Target, the PEGA domain-containing protein from Alcaligenaceae (possibly a single domain of it): MAVRVAVRPWGEVLINGRSRGVSPPLREISLAPGRYQVTVRNASAGDHSMTLTVAPDRPAVISHEFK

Starting nanobody (VHH), numbered sequentially along the chain: QVQLQESGGGLVQAGGSLRLSCVASGRTSGLDIDVWFRQAPGKERKFVAAIVLGVLVYAESVKGRFTISRDNAKNTVHLQMNSLKPEDTAVYYCHSYDLRRREQYWGKGTQVTVSS

Modelled complex:
Amino acid sequence: MAVRVAVRPWGEVLINGRSRGVSPPLREISLAPGRYQVTVRNASAGDHSMTLTVAPDRPAVISHEFK
Amino acid sequence: QVQLQESGGGLVQAGGSLRLSCVASGRTSGLDIDVWFRQAPGKERKFVAAIVLGVLVYAESVKGRFTISRDNAKNTVHLQMNSLKPEDTAVYYCHSYDLRRREQYWGKGTQVTVSS
């Protein structure tokens, strides 16, 4: 399943504790259906965490805006 | 250790231009993310522009008027500010982040004042 990623101005995206890269340029992560712990990390603003559920019939997005 | 120093601020008439510079000194390899912030009196610090692994990102309020760039040979990040407005008046701070070392650095700021 393709999960769209949009972090402004930027953030490192961690899925279950593992870095998947920095958005931007990261725009998409492929994840199997299931539940995931997501952290979006920005050096000046800190961490923002969420639980993400990925399902076959439901689009999922990792989105966050740091000030 | 990395030190950042801004320059290029000053007083300018509305509609004018300024070019800010942020020079990095010390161990400058691995600075992966460069950011300009600004803080107006009595307000929270706000994002202005960034270079993130080569991708340029701008706040909506400055898009089309400001341009961020980096001179790697001189370890300098620039902010070209055109069509300046009184609401651009603020202290401008540069910020850099080393992803590998997980280390962030801040400059001391440079004042920009735009008169009407």

All structures and binding outcomes here are computed predictions, with no experiment behind them.

## Design 1

Introducing L99F brought a large decline in predicted binding. The binder's Leu99, in CDR3, had rested against the target's Val22, and with phenylalanine there the complex could not be modelled reliably. The larger ring may have been hard to accommodate in this background, so the starting sequence remained the parent.

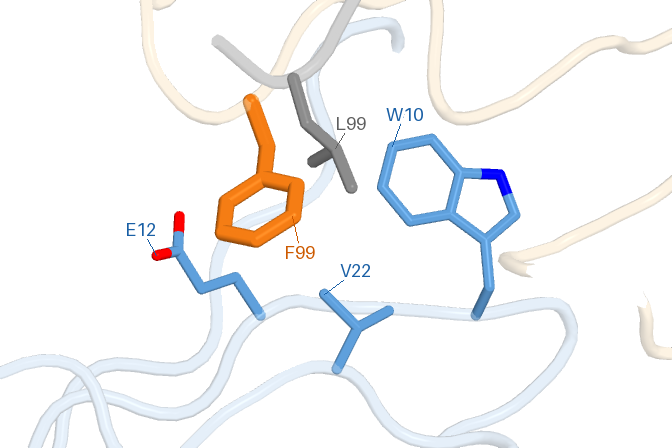
L99F near the target's Trp10, Glu12 and Val22, with the old side chain in gray, the new one in orange and target residues in blue. Throughout, dashed lines are the polar contacts of just the one model drawn; the text follows the consensus of the predictions, so the two can differ.

## Design 2

When D34N was introduced, predicted binding became much tighter. Neither aspartate nor asparagine at this CDR1 position made a lasting contact with the target, so the contacts did not explain the gain. Removing a negative charge beside the binder's Ile33, which lay against the target's Trp10, may have helped indirectly. This design became the parent sequence.

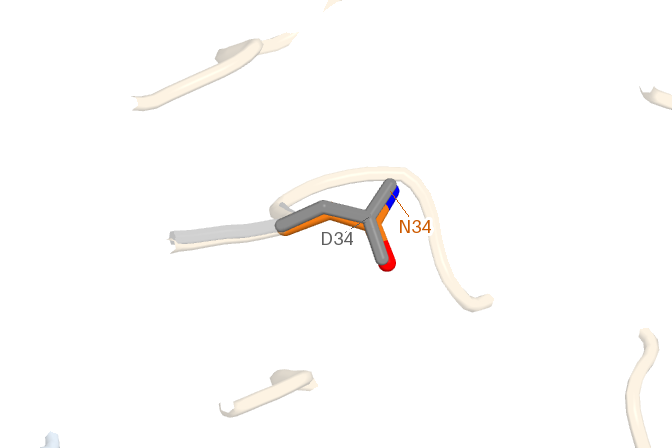
D34N, with no target residue near enough to be drawn.

## Design 3

For Y58S+Y97R+R102L, the prediction was strongly unfavorable. In the parent, the backbone of Tyr58 (CDR2) had hydrogen-bonded to the target's Arg8. In CDR3, Tyr97 had covered the target's Trp10 and Ala43, and Arg102 had formed a salt bridge with its Glu12 while lying near the like-charged Arg41. The variant had no dependable binding mode and was dropped. Losing the aromatic ring or the salt bridge could have been responsible, but the effects could not be separated.

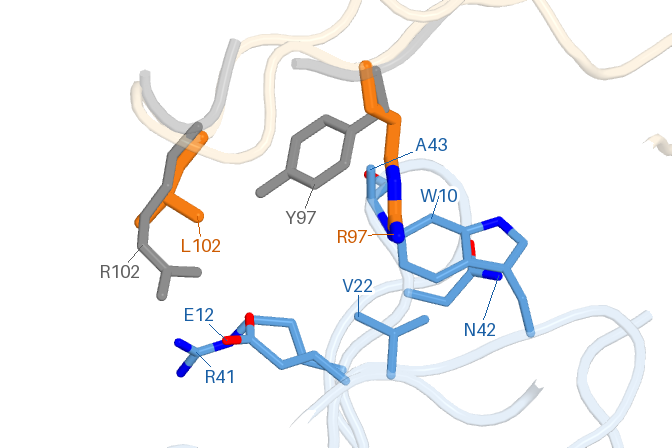
Y97R and R102L laid onto the parent's pose, near the target's Trp10, Glu12, Arg41 and Ala43.

## Design 4

L53F+Y58H+L99F, applied to the parent, yielded a tighter predicted binder. Phe53 in CDR2 lay against the target's Val22 and Pro25 as leucine had, and His58 kept the backbone hydrogen bond to Arg8. Phe99 retained the contact with Val22 and also reached Glu12. In the binder's framework, Phe47 gained a contact with the target's Lys67, while Phe37 lost its contact with the target's Ser44.

All three substitutions were carried forward, and none could be credited alone. L99F had fared badly in the starting sequence, so its effect apparently depended on Asn34, the accompanying changes or both.

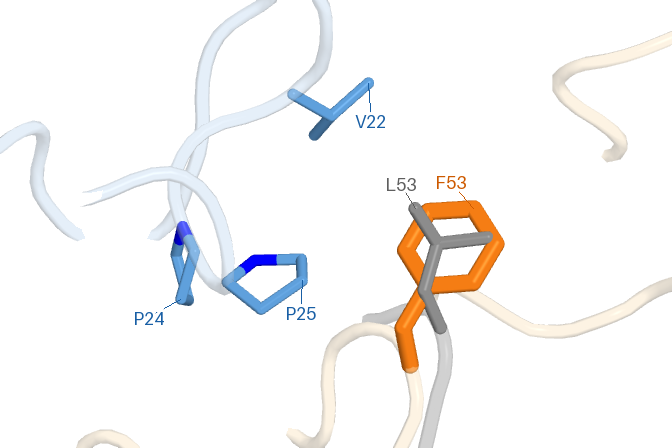
L53F beside the target's Val22, Pro24 and Pro25.

## Design 5

With R102D, predicted binding weakened sharply, and no reliable complex emerged. The binder's Arg102 had paired with the target's Glu12. Aspartate is shorter and carries the same charge as glutamate, so it probably turned an attraction into a repulsion. Arg102 was kept.

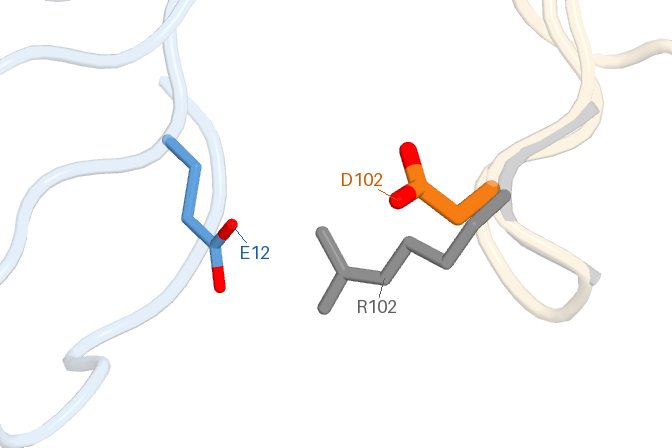
R102D laid onto the parent's pose, next to the target's Glu12.

## Design 6

Introducing I33L caused a steep decline in predicted binding. Ile33 in CDR1 had sat against the target's Trp10, whereas the leucine variant could not be placed with confidence. The two side chains share size and hydrophobicity but branch at different carbons, which suggested that shape mattered here. The parent was unchanged.

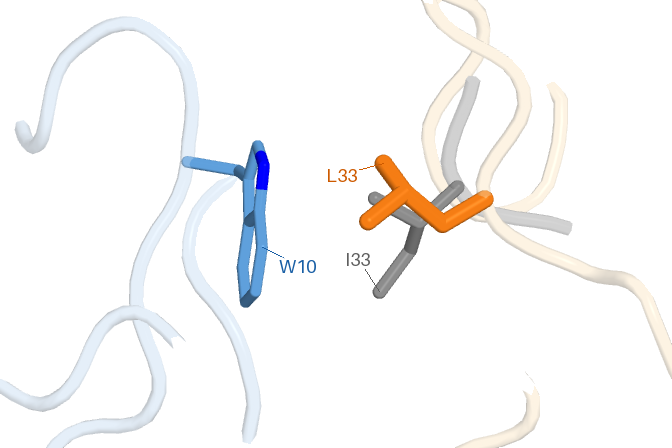
I33L beside the target's Trp10.

## Design 7

Once F99P was introduced, modelled binding was much looser. Phe99 had spanned the target's Glu12 and Val22, but proline held no stable contact. The binder's Phe47 also lost the target's Lys67, and its Arg102 came close to the target's positively charged Arg41. Proline probably lacked the reach and may have bent CDR3 as well, and it was not carried forward.

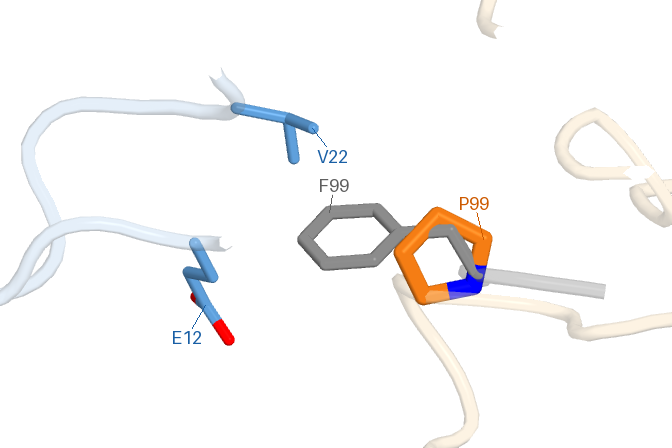
F99P near the target's Glu12 and Val22.

## Design 8

A50L+V55T+F99Y was predicted to be highly unfavorable. In the parent's CDR2, Ala50 had only grazed the target's Pro9 and Val55 had leaned on Pro24, while Phe99 in CDR3 had covered Glu12 and Val22. The variant found no convincing placement and was set aside. Extra bulk at position 50 or new hydroxyl groups at largely nonpolar contacts were possible causes, none tested alone.

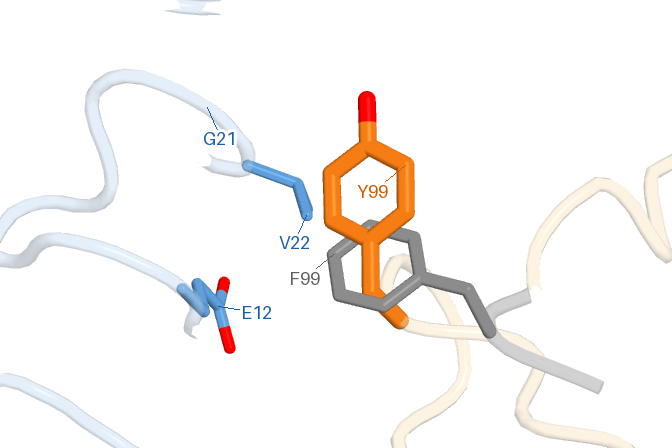
F99Y near the target's Glu12, Gly21 and Val22.

## Design 9

Applied to the parent, A59R yielded a binder with better predicted affinity. Ala59 in CDR2 had only brushed the target's Arg8, whereas arginine reached Glu65 and formed a salt bridge. The binder's Phe47 added a contact with the target's Phe66, its Val57 added one with Pro24, and its Lys63 no longer sat near the like-charged Arg8. The new charge pair plausibly drove the gain and settled the neighboring residues. This design became the parent sequence.

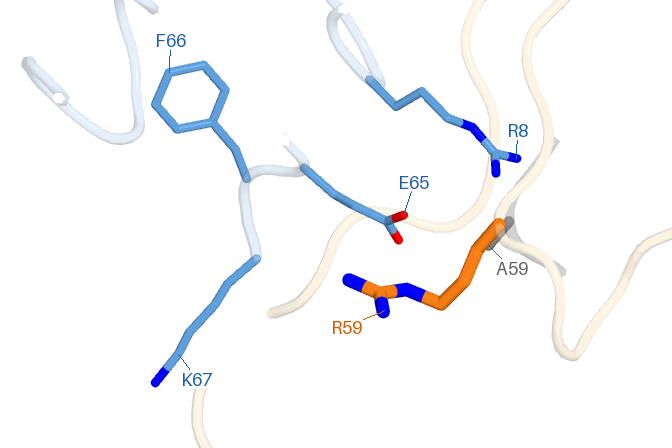
A59R among the target's Arg8, Glu65, Phe66 and Lys67.

## Design 10

With F53G, predicted binding fell severely, leaving no trustworthy model of the complex. Both the parent's phenylalanine and the earlier leucine had covered the target's Val22 and Pro25. Glycine has no side chain to bury that hydrophobic patch and may also have loosened CDR2. Phe53 stayed.

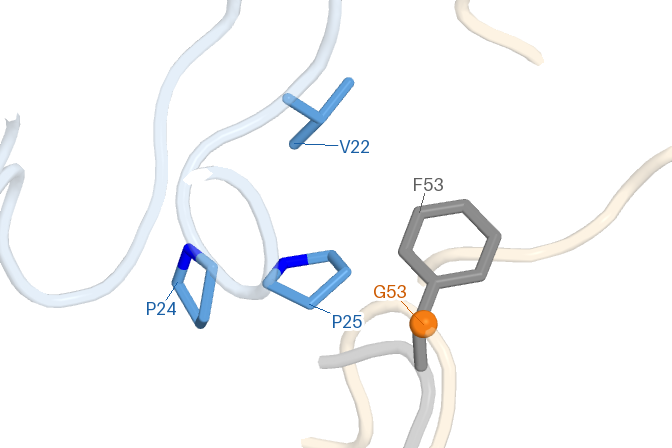
F53G beside the target's Val22, Pro24 and Pro25.

## Design 11

Introducing V55I produced no real shift in predicted binding. In this parent, Val55 had touched the target's Pro24 and Pro25, while isoleucine touched only Pro24. The position seemed to tolerate a slightly larger hydrophobic side chain without profiting from it, and valine was retained.

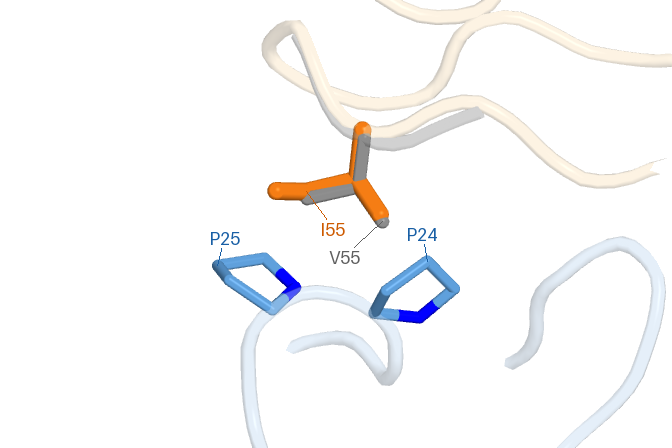
V55I next to the target's Pro24 and Pro25.

## Design 12

When Y97N was introduced, the prediction was looser binding. Asn97 still met the target's Trp10 but lost tyrosine's contact with Ala43, and the binder's Phe99 now touched Trp10 too. Farther away, the binder's Val57 lost Pro24 and its Arg59 lost the salt bridge to Glu65. The tyrosine ring therefore appeared to help seat the whole binder, and it was kept.

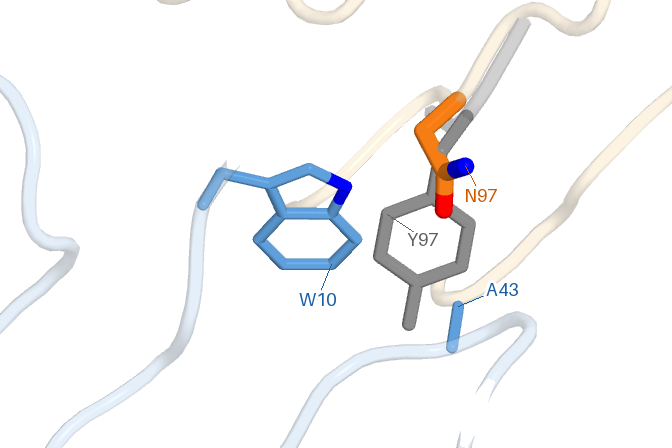
Y97N near the target's Trp10 and Ala43.

## Design 13

L31F had essentially no effect on predicted binding. Neither leucine nor phenylalanine at this CDR1 position engaged the target consistently, so the added aromatic surface presumably had nothing to cover. The parent sequence stood.

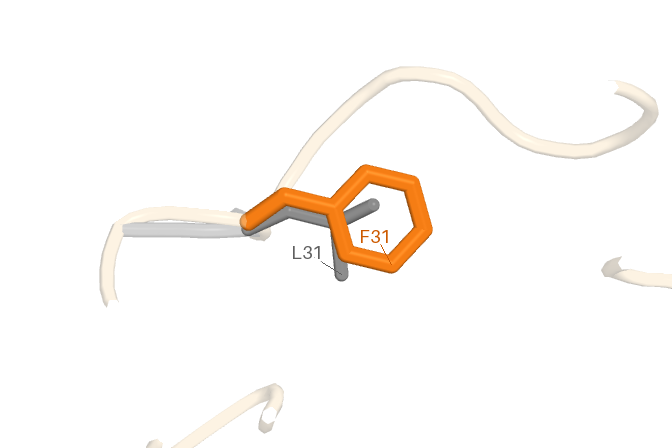
L31F, with no target residue within drawing range.

## Design 14

V35R+F99Y+R102V, applied to the parent, yielded a far looser predicted binder with no well-defined position on the target. Val35 in CDR1 had made only glancing contact with the target's Trp10, Phe99 had lain over Glu12 and Val22, and Arg102 had paired with Glu12. Valine could not supply that salt bridge, and a long charged side chain at position 35 may have crowded Trp10. The cause could not be assigned to one substitution, and none was kept.

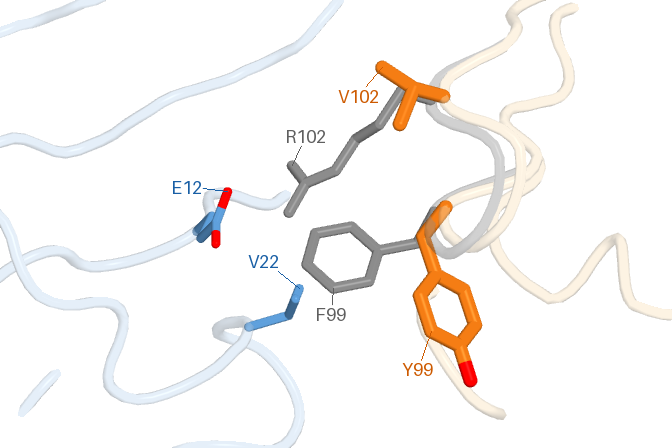
F99Y and R102V laid onto the parent's pose, near the target's Glu12 and Val22.

## Design 15

With H58Y+Y97K+F99W, predicted binding weakened greatly, and the design was discarded. His58 had bonded through its backbone to the target's Arg8, Tyr97 had covered Trp10 and Ala43, and Phe99 had covered Glu12 and Val22. No credible complex was modelled for the variant. Tyr58 had made the same backbone bond in earlier parents, so the lysine or the bulky tryptophan seemed likelier causes, though neither was isolated.

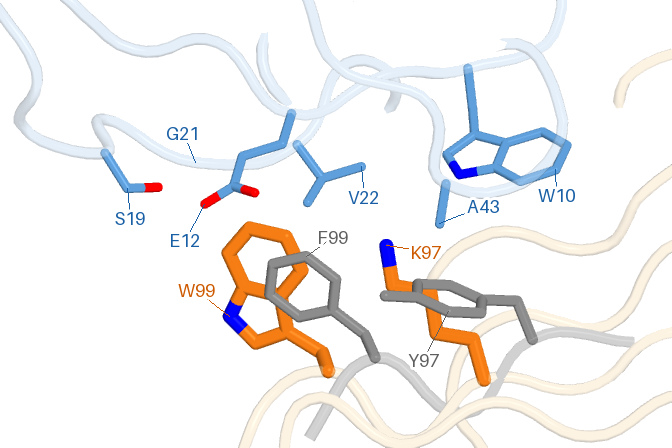
Y97K and F99W near the target's Trp10, Glu12, Val22 and Ala43.

## Design 16

Introducing I33T led to a large drop in predicted binding, with the binder's placement left uncertain. Threonine branches at the same carbon as isoleucine but is smaller and polar, probably making it a poor partner for the target's Trp10. Together with I33L, this suggested that the contact needed both the shape and the nonpolar bulk of isoleucine, which was retained.

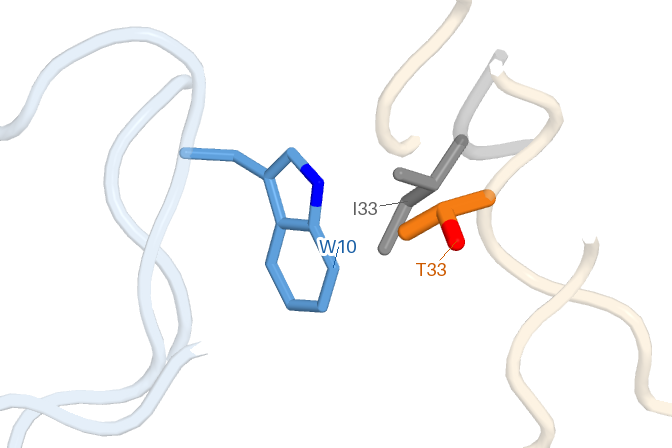
I33T beside the target's Trp10.

## Design 17

When H58Q was introduced, predicted binding held about steady. Gln58 preserved the hydrogen bond to the target's Arg8, although the binder's Phe47 lost its contact with Lys67. The bond came from the binder's backbone, which probably explained why tyrosine, histidine and glutamine all supported it. His58 remained in the parent.

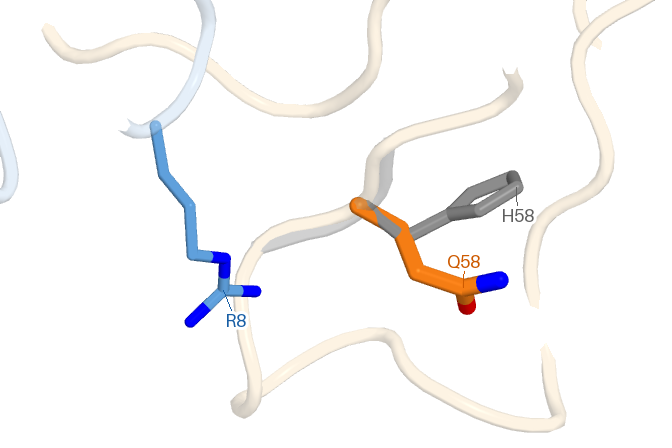
H58Q next to the target's Arg8.

## The resulting sequence

The best sequence was design 9, which carried D34N+L53F+Y58H+A59R+L99F and had a confidently modelled interface, with far better predicted binding than the start.

Final sequence: QVQLQESGGGLVQAGGSLRLSCVASGRTSGLDINVWFRQAPGKERKFVAAIVFGVLVHRESVKGRFTISRDNAKNTVHLQMNSLKPEDTAVYYCHSYDFRRREQYWGKGTQVTVSS

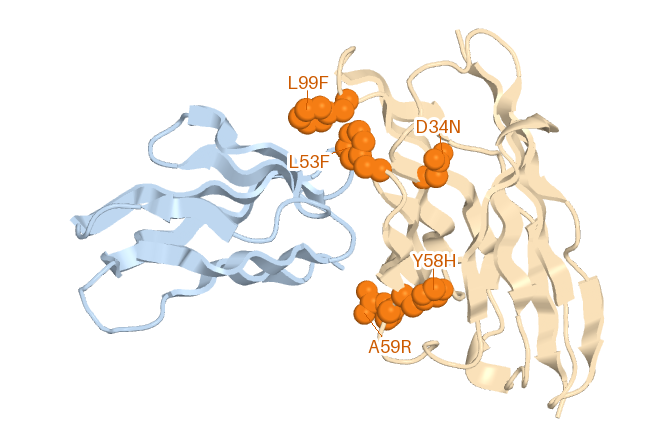
The final complex, with the target in pale blue, the binder in pale orange and the side chains that differ from the start as orange spheres.

## What the predictions favored

The predictions favored close nonpolar packing on the target's Trp10 and its Val22, Pro24 and Pro25 patch. Trp10 was covered by the binder's Ile33, Val52 and Tyr97, and neither position 33 nor 97 accepted any replacement tried. The patch suited a sizable hydrophobic residue at binder position 53 and valine or isoleucine at 55. Phenylalanine at 99 covered Val22 and Glu12, but was accepted only alongside other changes.

Two binder arginines supplied favorable charge pairs, Arg102 with the target's Glu12 and Arg59 with its Glu65. Position 58 bonded to the target's Arg8 through its backbone and allowed several side chains. Asparagine was strongly preferred over aspartate at binder position 34, despite making no lasting contact.

The final model also drew on contacts that were never varied. The binder's Phe47 lay against the target's Arg8, Pro9 and Glu65 through Lys67, with a backbone hydrogen bond to Lys67, which also formed a salt bridge with the binder's Glu44. The binder's Val57 touched Arg8 and Pro24, its Gln104 hydrogen-bonded to the backbone of Ala43, and its Trp106 rested on the target's Ser44.

The predictions argued against an acidic residue facing Glu12, leucine or threonine at 33, glycine at 53, asparagine at 97 and proline at 99. Positive charges at 35 or 97, leucine at 50, threonine at 55, and tyrosine or tryptophan at 99 appeared only in poorly performing combinations, so their individual effects remained unresolved.